# Designing a minibinder for an HK97 gp10 family phage protein

The target is an HK97 gp10 family phage protein from Alphaproteobacteria.

Target sequence: MGHLDKLKISRRVLATASARQKLETVEYRRQKLIANVEEQIELVRLAEQKKPLLLKRKRGHKIVSVRPRLWWKTEPDNLIYTQIRYNKIPLNIAGQGNSIEVGSLRKLPAVYRTVIKAIKAGELDNAIESAVKKSKV

Starting binder: EEIIDYDDSEDNDILEIAEEMFYEFIEKEYKGDKEIIKEFYRREDEAYEYIEEQGIEDMDEMLELYLEFMEEFYEYLEERNQ

Structure prediction before any mutation:
Amino acid sequence: MGHLDKLKISRRVLATASARQKLETVEYRRQKLIANVEEQIELVRLAEQKKPLLLKRKRGHKIVSVRPRLWWKTEPDNLIYTQIRYNKIPLNIAGQGNSIEVGSLRKLPAVYRTVIKAIKAGELDNAIESAVKKSKV
Amino acid sequence: EEIIDYDDSEDNDILEIAEEMFYEFIEKEYKGDKEIIKEFYRREDEAYEYIEEQGIEDMDEMLELYLEFMEEFYEYLEERNQ
């Protein structure tokens, strides 16, 4: 074990500490949620076109195809409802519970765009923080 | 092709941030050195191929293996600068 081992240990600790510090910022969490909402908008577009519900994501320097979890579903009343999720946790939006009544697939993008505006305005910051606490490891 | 809800864990976020930080460092420091960039991609591919071959789905374990690749690549860079 020489000087290189000390250097490697410091770089490993620095990389994970820097990533964790960035992850815990309000702005990072907003941008992550916005990106995930935008993915759901793209999935709606694909669903309307009857195309496979696959998205492209980066893994390292390569692009892979993934099948993300859909946030919406058609309930027995034949209406579409959606959740807004941070990671695996549905957010409780304005005391309305975890599901938003949308009605039809074509109305989903407008609902999601409204959610994005709310995220940018900080209206979901407390809901996101609560979801992070529920998912603590 | 993996069909897992990739966005559902902050452990995955840590890995993605580490990947981006390391990639940005290599691109910034070694822009224009095609051999170093090619070796970076080759070794990164090998790390992910190993993860897939071993059936590793735990994000903490993936992160540890990615950090091993990172450390080995720094060793390569130091040897090359001799």
């Amino acid at each position: 074990m020489g000087h290189l081992d000390k250097l490697k240990i410091s770089r490993r600790v620095l990389a994970t500490a820097s990533a964790r510090q960035k992850l815990e910022t309000v702005e990072y969490r907003r941008q992550k949620l916005i990106a995930n909402v935008e993915e759901q908008i793209e999935l709606v577009r694909l669903a309307e076109q009857k195309k496979p519900l696959l998205l492209k994501r980066k893994r390292g320097h390569k692009i892979v195809s993934v099948r993300p979890r859909l946030w919406w579903k058609t309930e027995p009343d034949n209406l579409i409802y959606t959740q807004i999720r941070y990671n695996k946790i549905p957010l409780n939006i304005a005391g309305q519970g975890n599901s938003i009544e949308v009605g039809s697939l074509r109305k989903l993008p407008a609902v999601y765009r409204t959610v994005i505006k709310a995220i940018k305005a900080g209206e979901l910051d407390n809901a996101i923080e609560s979801a992070v606490k529920k998912s603590k490891v | 092709e993996e069909i897992i809800d990739y966005d559902d864990s902050e452990d995955n976020d840590i890995l993605e941030i580490a990947e981006e930080m390391f990639y940005e460092f290599i691109e910034k420091e070694y822009k224009g050195d095609k051999e170093i960039i090619k070796e970076f991609y080759r070794r990164e591919d090998e790390a992910y191929e190993y993860i897939e071959e071993q059936g590793i789905e735990d994000m903490d374990e993936m992160l540890e293996l990615y950090l091993e690749f990172m450390e080995e690549f720094y060793e390569y860079l130091e040897e090359r600068n001799q």

All structures and binding outcomes described here are computed, not measured.

## Binder helices 2 and 3

The first variant, L67Y, is a poorer predicted binder than the starting design. The binder's L67, on helix 3, rests against the target's R12, and with tyrosine there the complex cannot be placed with confidence. The ring may be too bulky for a spot that leucine fits.

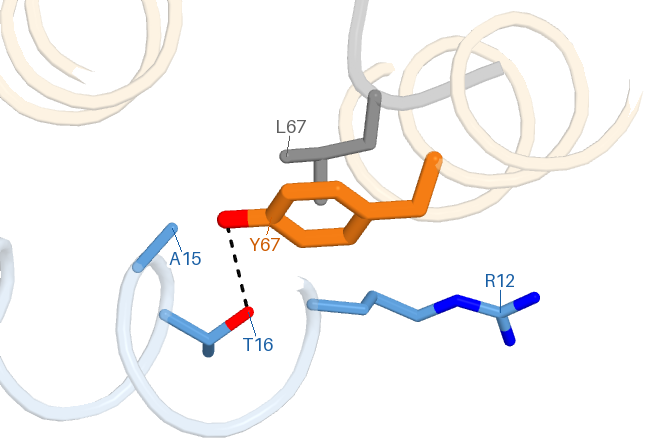
L67Y beside target R12, A15 and T16, with the old side chain gray, the new one orange and target residues blue. In every panel, a dashed line is a polar contact in that particular model; the text follows the consensus of the predictions, so the two can differ.

Y41T with E64I is predicted to weaken binding. The binder's Y41, on helix 2, lies against target H61, while its E64, on helix 3, forms a salt bridge with target R12. The variant has no reliable pose. Threonine has less reach and isoleucine has no charge, so either replacement could be responsible.

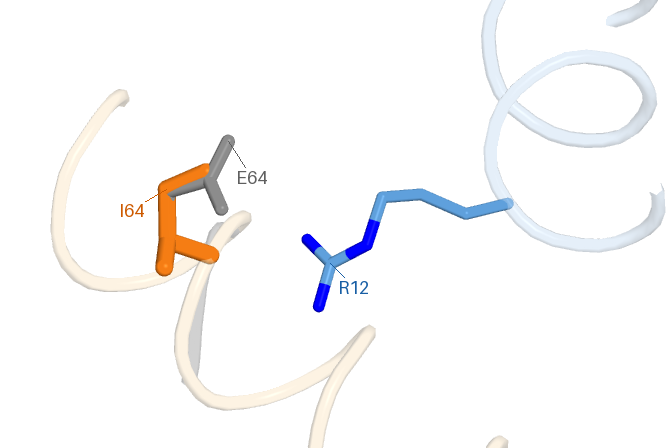
E64I near target R12, with the variant laid onto the earlier design's pose.

E64Q with Y74W leaves predicted affinity about the same, and the starting design remains the incumbent. Binder Q64 only grazes target R12, while W74, further along helix 3, leans on target R11 as tyrosine did. Binder E10 also loses contact with target L23. The salt bridge from position 64 seems dispensable here, unless tryptophan is compensating for it.

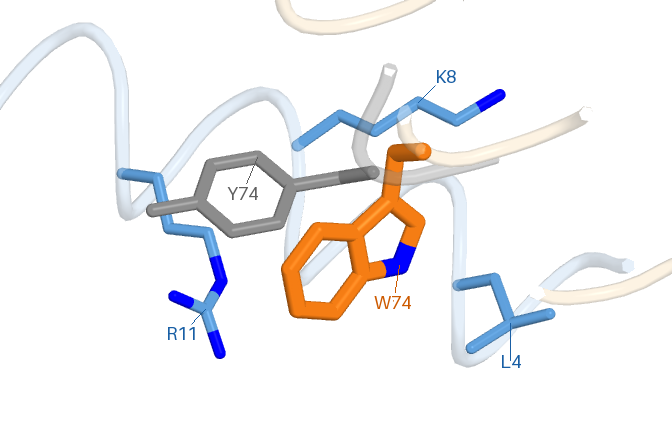
Y74W with target L4, K8 and R11.

Y41K with D45M is expected to enhance affinity, and this variant becomes the incumbent. The binder's Y41 touched target H61, and its D45 hydrogen-bonded to H61 and paired with target K62, yet neither new helix 2 side chain keeps a steady contact. The gains are elsewhere: binder Y6 makes a backbone hydrogen bond with target R67 and meets P68 and R69, although binder E2 and E10 lose salt bridges. The local contacts do not explain the improvement.

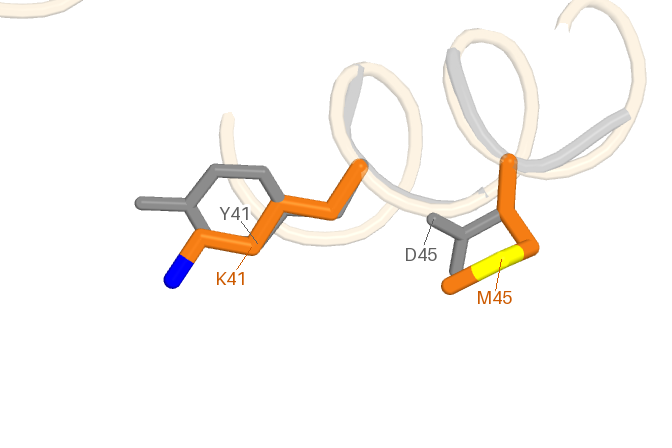
D45M and Y41K, with the old binder laid onto the new pose and no target residue close enough to draw.

E64L with Y74R is computed to be strongly unfavorable, and the binding mode becomes uncertain. Leucine cannot keep binder E64's salt bridge to target R12, and arginine puts a positive charge where binder Y74 lay against target R11. Repulsion is a plausible cause, but the two replacements are not tested separately.

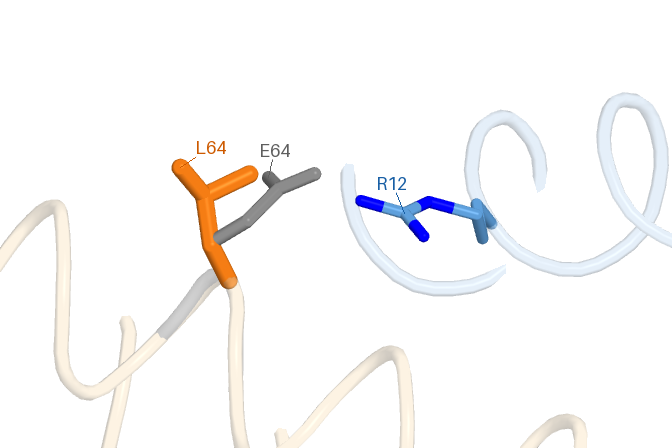
E64L near target R12, with the variant laid onto the earlier design's pose.

## Helix 1 and the surrounding contacts

D13Q is predicted to weaken binding sharply. In the incumbent, D13 on binder helix 1 sits against target L23, Y28 and K32, hydrogen-bonding to Y28 and forming a salt bridge with K32. Glutamine is longer and neutral, and no dependable pose emerges with it. In this particular design, the aspartate's polar contacts may help hold the helix in place.

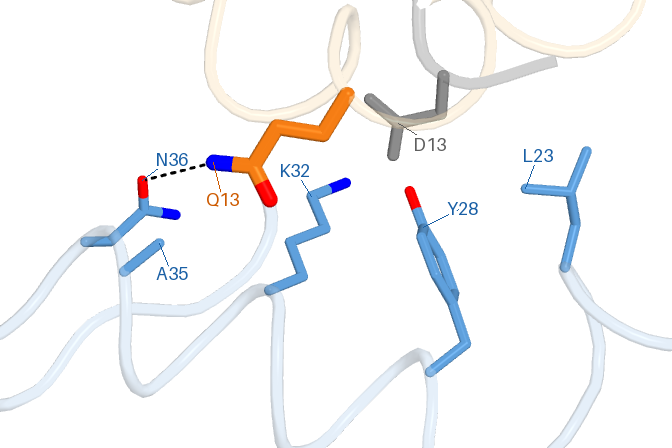
D13Q among target L23, Y28, K32, A35 and N36.

The variant with E2L and A18W is a much poorer predicted binder. Binder E2, in the N-terminal loop, only brushes target S65, and A18 on helix 1 is just within reach of target A19. So little direct contact is at stake, yet the pose becomes unreliable. Tryptophan may need more room than the alanine site offers, though the lost negative charge could also matter.

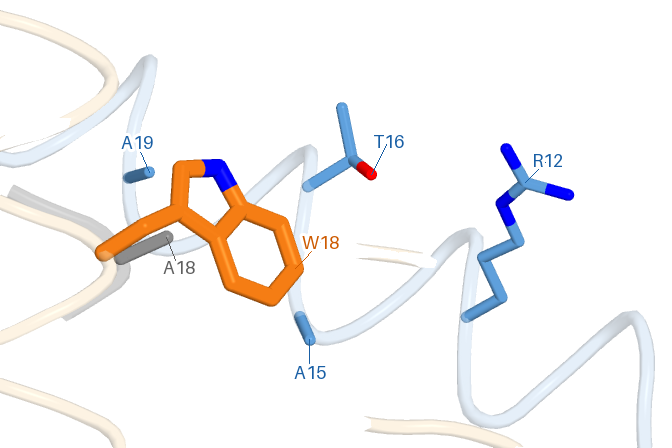
A18W with target R12, A15, T16 and A19.

E16I with E52V is expected to reduce affinity. Binder E16 on helix 1 and E52 on helix 2 make only glancing contact with target K58 and H61, respectively, and the variant cannot be positioned reliably. Removing acids near a basic surface may cost longer-range attraction, and both new side chains are beta-branched, which suits a helix less well.

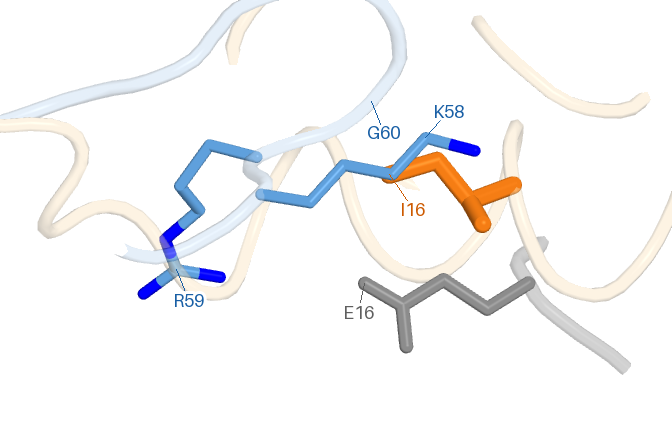
E16I near target K58, R59 and G60, with the variant laid onto the earlier design's pose.

Back on helix 3, L67A is computed to be unfavorable. Alanine is probably too short to reproduce binder L67's contact with target R12, and the placement is again uncertain. Together with the tyrosine result, this suggests a site that prefers a medium-sized side chain.

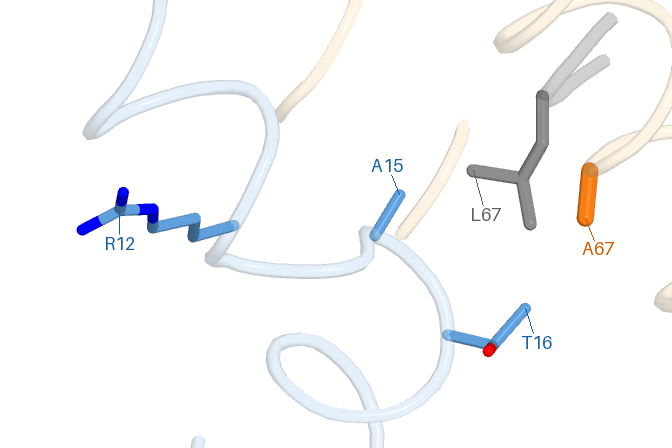
L67A beside target R12, A15 and T16.

## Around the target's L23 and K32

I14L with M45D is predicted to strengthen binding, and both replacements are carried forward. Binder L14 covers the same target A19, R20 and L23 as isoleucine did. The restored D45 regains the hydrogen bond to target H61 and the salt bridge to K62 that methionine lacked. Binder K41 now reaches H61 and E19 bonds to the backbone of target G60, while Y6 loses its backbone bond to target R67. Aspartate shows the clearer chemical gain, but leucine may contribute too.

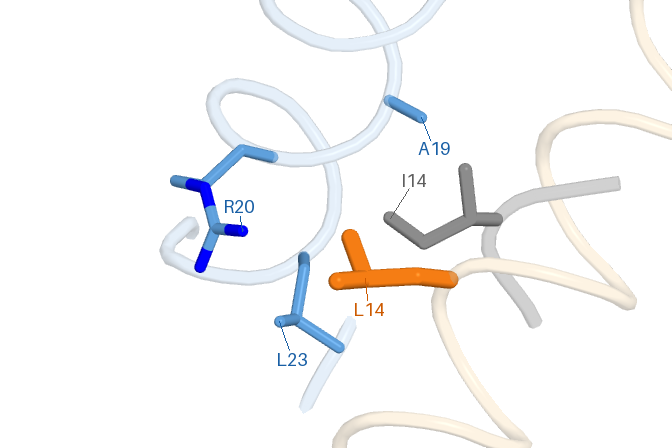
I14L against target A19, R20 and L23.

D13Q with E68D gives a better predicted binder and a new incumbent. Binder position 13 gives up its salt bridge with target K32, keeps contact with L23, and now meets Y28 and hydrogen-bonds to N87. On helix 3, binder D68 forms a salt bridge with target R12, which the longer glutamate hardly reached. Binder E10 also pairs with target R20, while D45 loses its bridge to K62. Since D13Q alone was very unfavorable earlier, its effect seems to depend on context, whether that means D68 or the intervening replacements at 14 and 45.

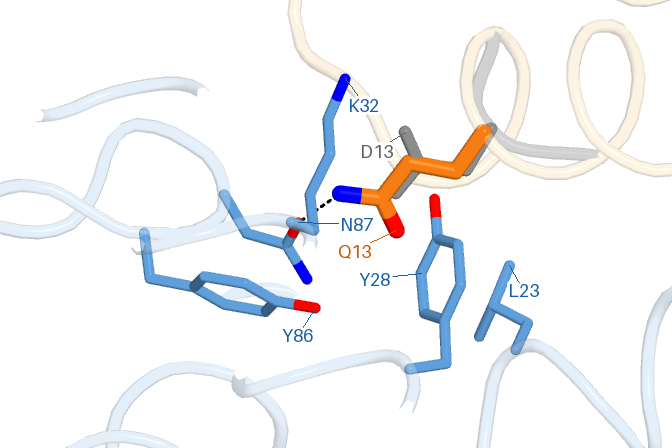
D13Q among target L23, Y28, K32, Y86 and N87.

E16D with Y74F is expected to reduce affinity greatly, and it yields no trustworthy pose. By now binder E16 forms salt bridges with target K32 and R57, and Y74 still lies against target R11. Aspartate keeps the charge but may fall short of those partners, while phenylalanine keeps the ring but lacks the hydroxyl. Either could account for the loss.

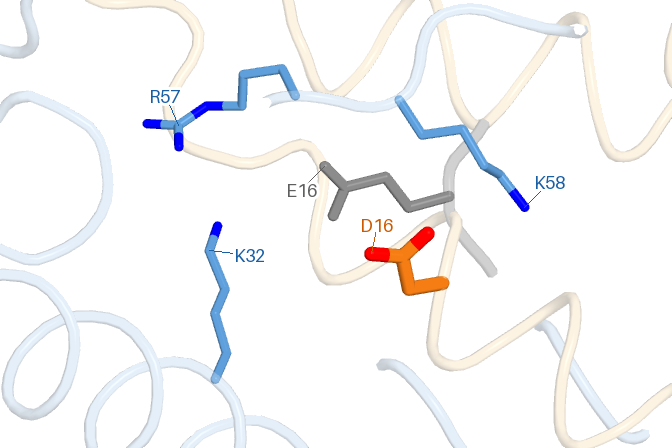
E16D near target K32, R57 and K58.

## The target's R59 to H61 segment and R12

The pair K41Y and L67V is computed to be unfavorable. Binder Y41 contacts target H61, as lysine did. V67 keeps the contact with target R12 but loses leucine's contact with T16, and nearby binder E64 loses its salt bridge to R12. This fits a preference for leucine at 67, although the return to tyrosine at 41 may share the blame.

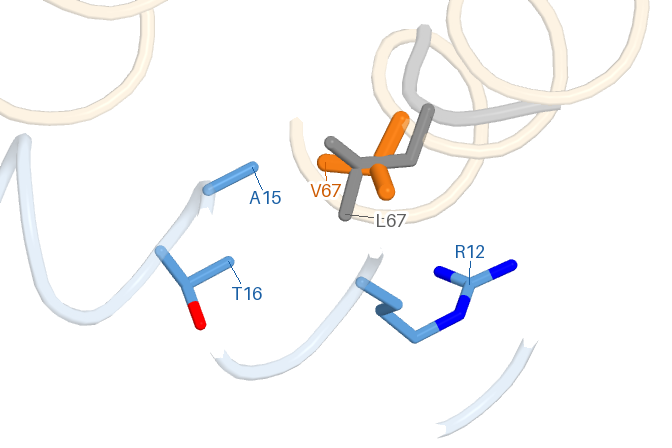
L67V beside target R12, A15 and T16.

M59Y is expected to enhance affinity and joins the incumbent. The binder's M59, on helix 3, had no consistent contact with the target, and tyrosine only skims the target's R59. However, binder L15 and E19 now settle against that arginine, and binder D7 gains a salt bridge with target R85. The benefit is probably indirect, perhaps through better seating of helix 1.

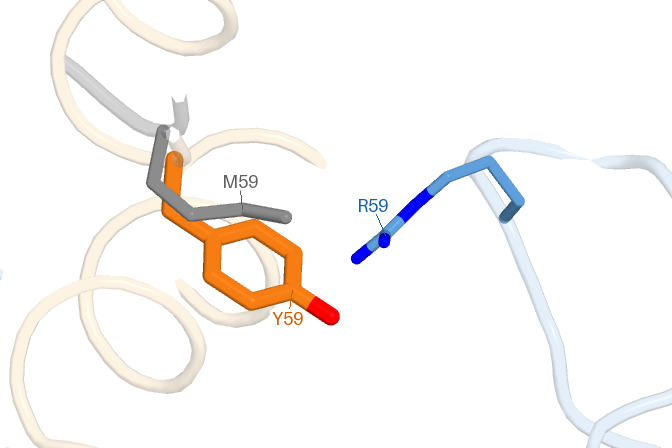
Binder M59Y near the target's R59.

E19I makes a far poorer predicted binder. Binder E19, on helix 1, lies against target R59 and G60, with a salt bridge to the first and a hydrogen bond to the backbone of the second. Isoleucine can make neither bond and keeps only a faint contact with G60. The pose shifts, and although binder E20 picks up target K58, N12 loses target R59 and D7 loses R69 and R85. The glutamate appears to anchor this part of the interface.

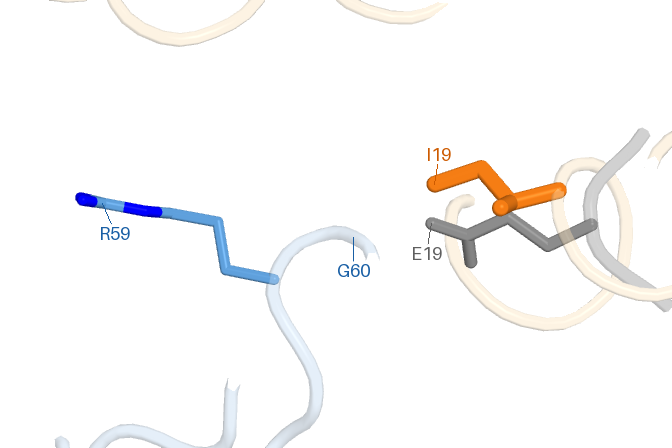
E19I beside target R59 and G60.

## The start of helix 1

Q13D with L77I is predicted to weaken binding substantially. Binder D13 recovers the salt bridge to target K32 but gives up glutamine's hydrogen bond to N87. Neither side chain at 77, on helix 3, engages the target steadily. Binder Y6 and D7 lose their hold on target R69, and D7 trades target R85 for K88. Glutamine may suit this arrangement better, but an effect of isoleucine on the binder's fold cannot be excluded.

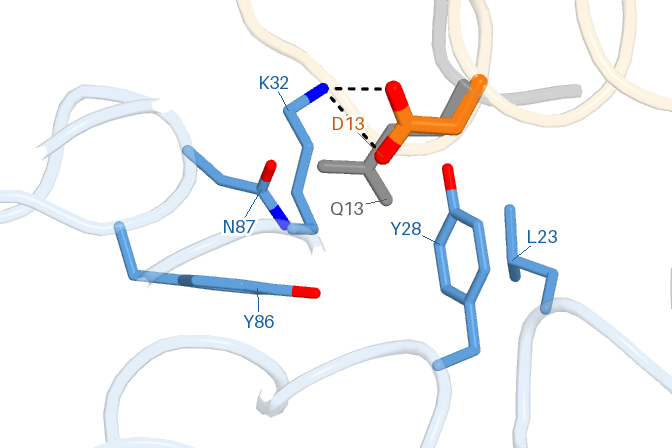
Q13D among target L23, Y28, K32, Y86 and N87.

E10K is computed to be highly unfavorable. Binder E10 forms a salt bridge with target R20 and rests against L23, whereas the lysine variant has no well-defined pose. Reversing the charge probably turns attraction to R20 into repulsion.

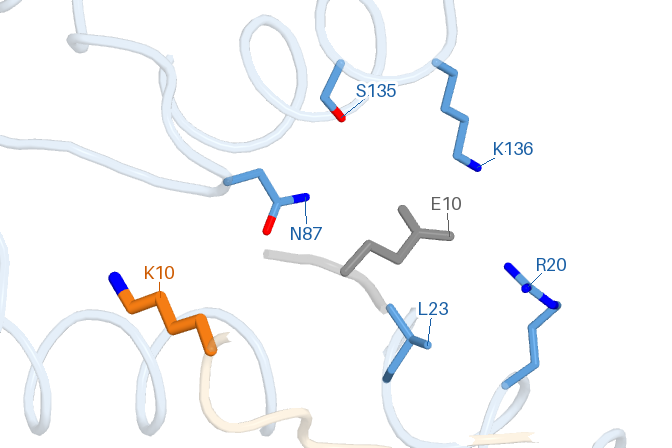
E10K near target R20, L23, N87, S135 and K136, with the variant laid onto the earlier design's pose.

## The whole interface

The best design is the incumbent established by M59Y, and it also carries D13Q, I14L, Y41K and E68D relative to the start. It is a far better predicted binder than the starting design, and its interface is modelled with confidence.

Final binder: EEIIDYDDSEDNQLLEIAEEMFYEFIEKEYKGDKEIIKEFKRREDEAYEYIEEQGIEDYDEMLELYLDFMEEFYEYLEERNQ

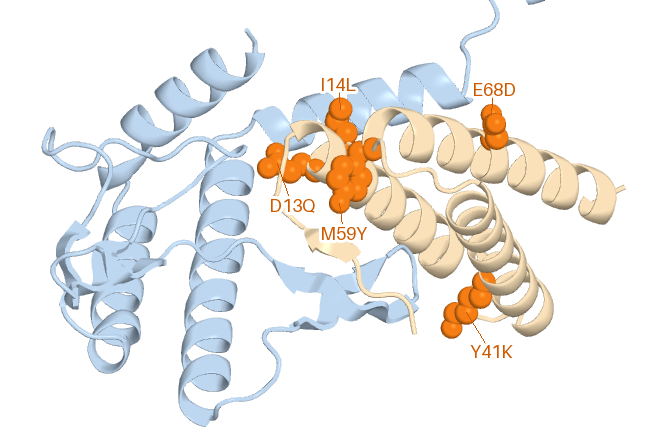
The final complex, with the target pale blue, the binder pale orange and side chains that differ from the start as orange spheres.

Against this strongly basic target, the predictions favor well-placed acids around a compact hydrophobic patch. On binder helix 1, they favor glutamate at 10 for target R20 and at 19 for target R59 and G60, the two acids best supported by single replacements in the later designs. Glutamate at 16, facing target K32, also looks worth keeping. Binder L14, I17 and M21 supply the nonpolar surface over target A19, K22 and L23. Position 13 needs a polar side chain matched to its context, here glutamine reaching target N87.

On binder helix 3, the predictions favor leucine at 67, surrounded by E64, D68 and E71, all engaging target R12. Tyrosine suits 74 against target R11, with tryptophan apparently tolerated, and tyrosine is preferred to methionine at 59. On helix 2, binder E44 and D45 hydrogen-bond to target H61. Near the N-terminus, binder I4 and Y6 pair through their backbones with target S65, R67 and R69, while D5, D7 and D8 add salt bridges.

The predictions argue against a positive charge at binder position 10, a hydrophobic residue at 19, and a much larger or smaller side chain at 67. With less certainty, because these replacements came in pairs, they also disfavor bulk at 18, a shorter or nonpolar residue at 16, an aliphatic one at 64, and arginine or phenylalanine at 74.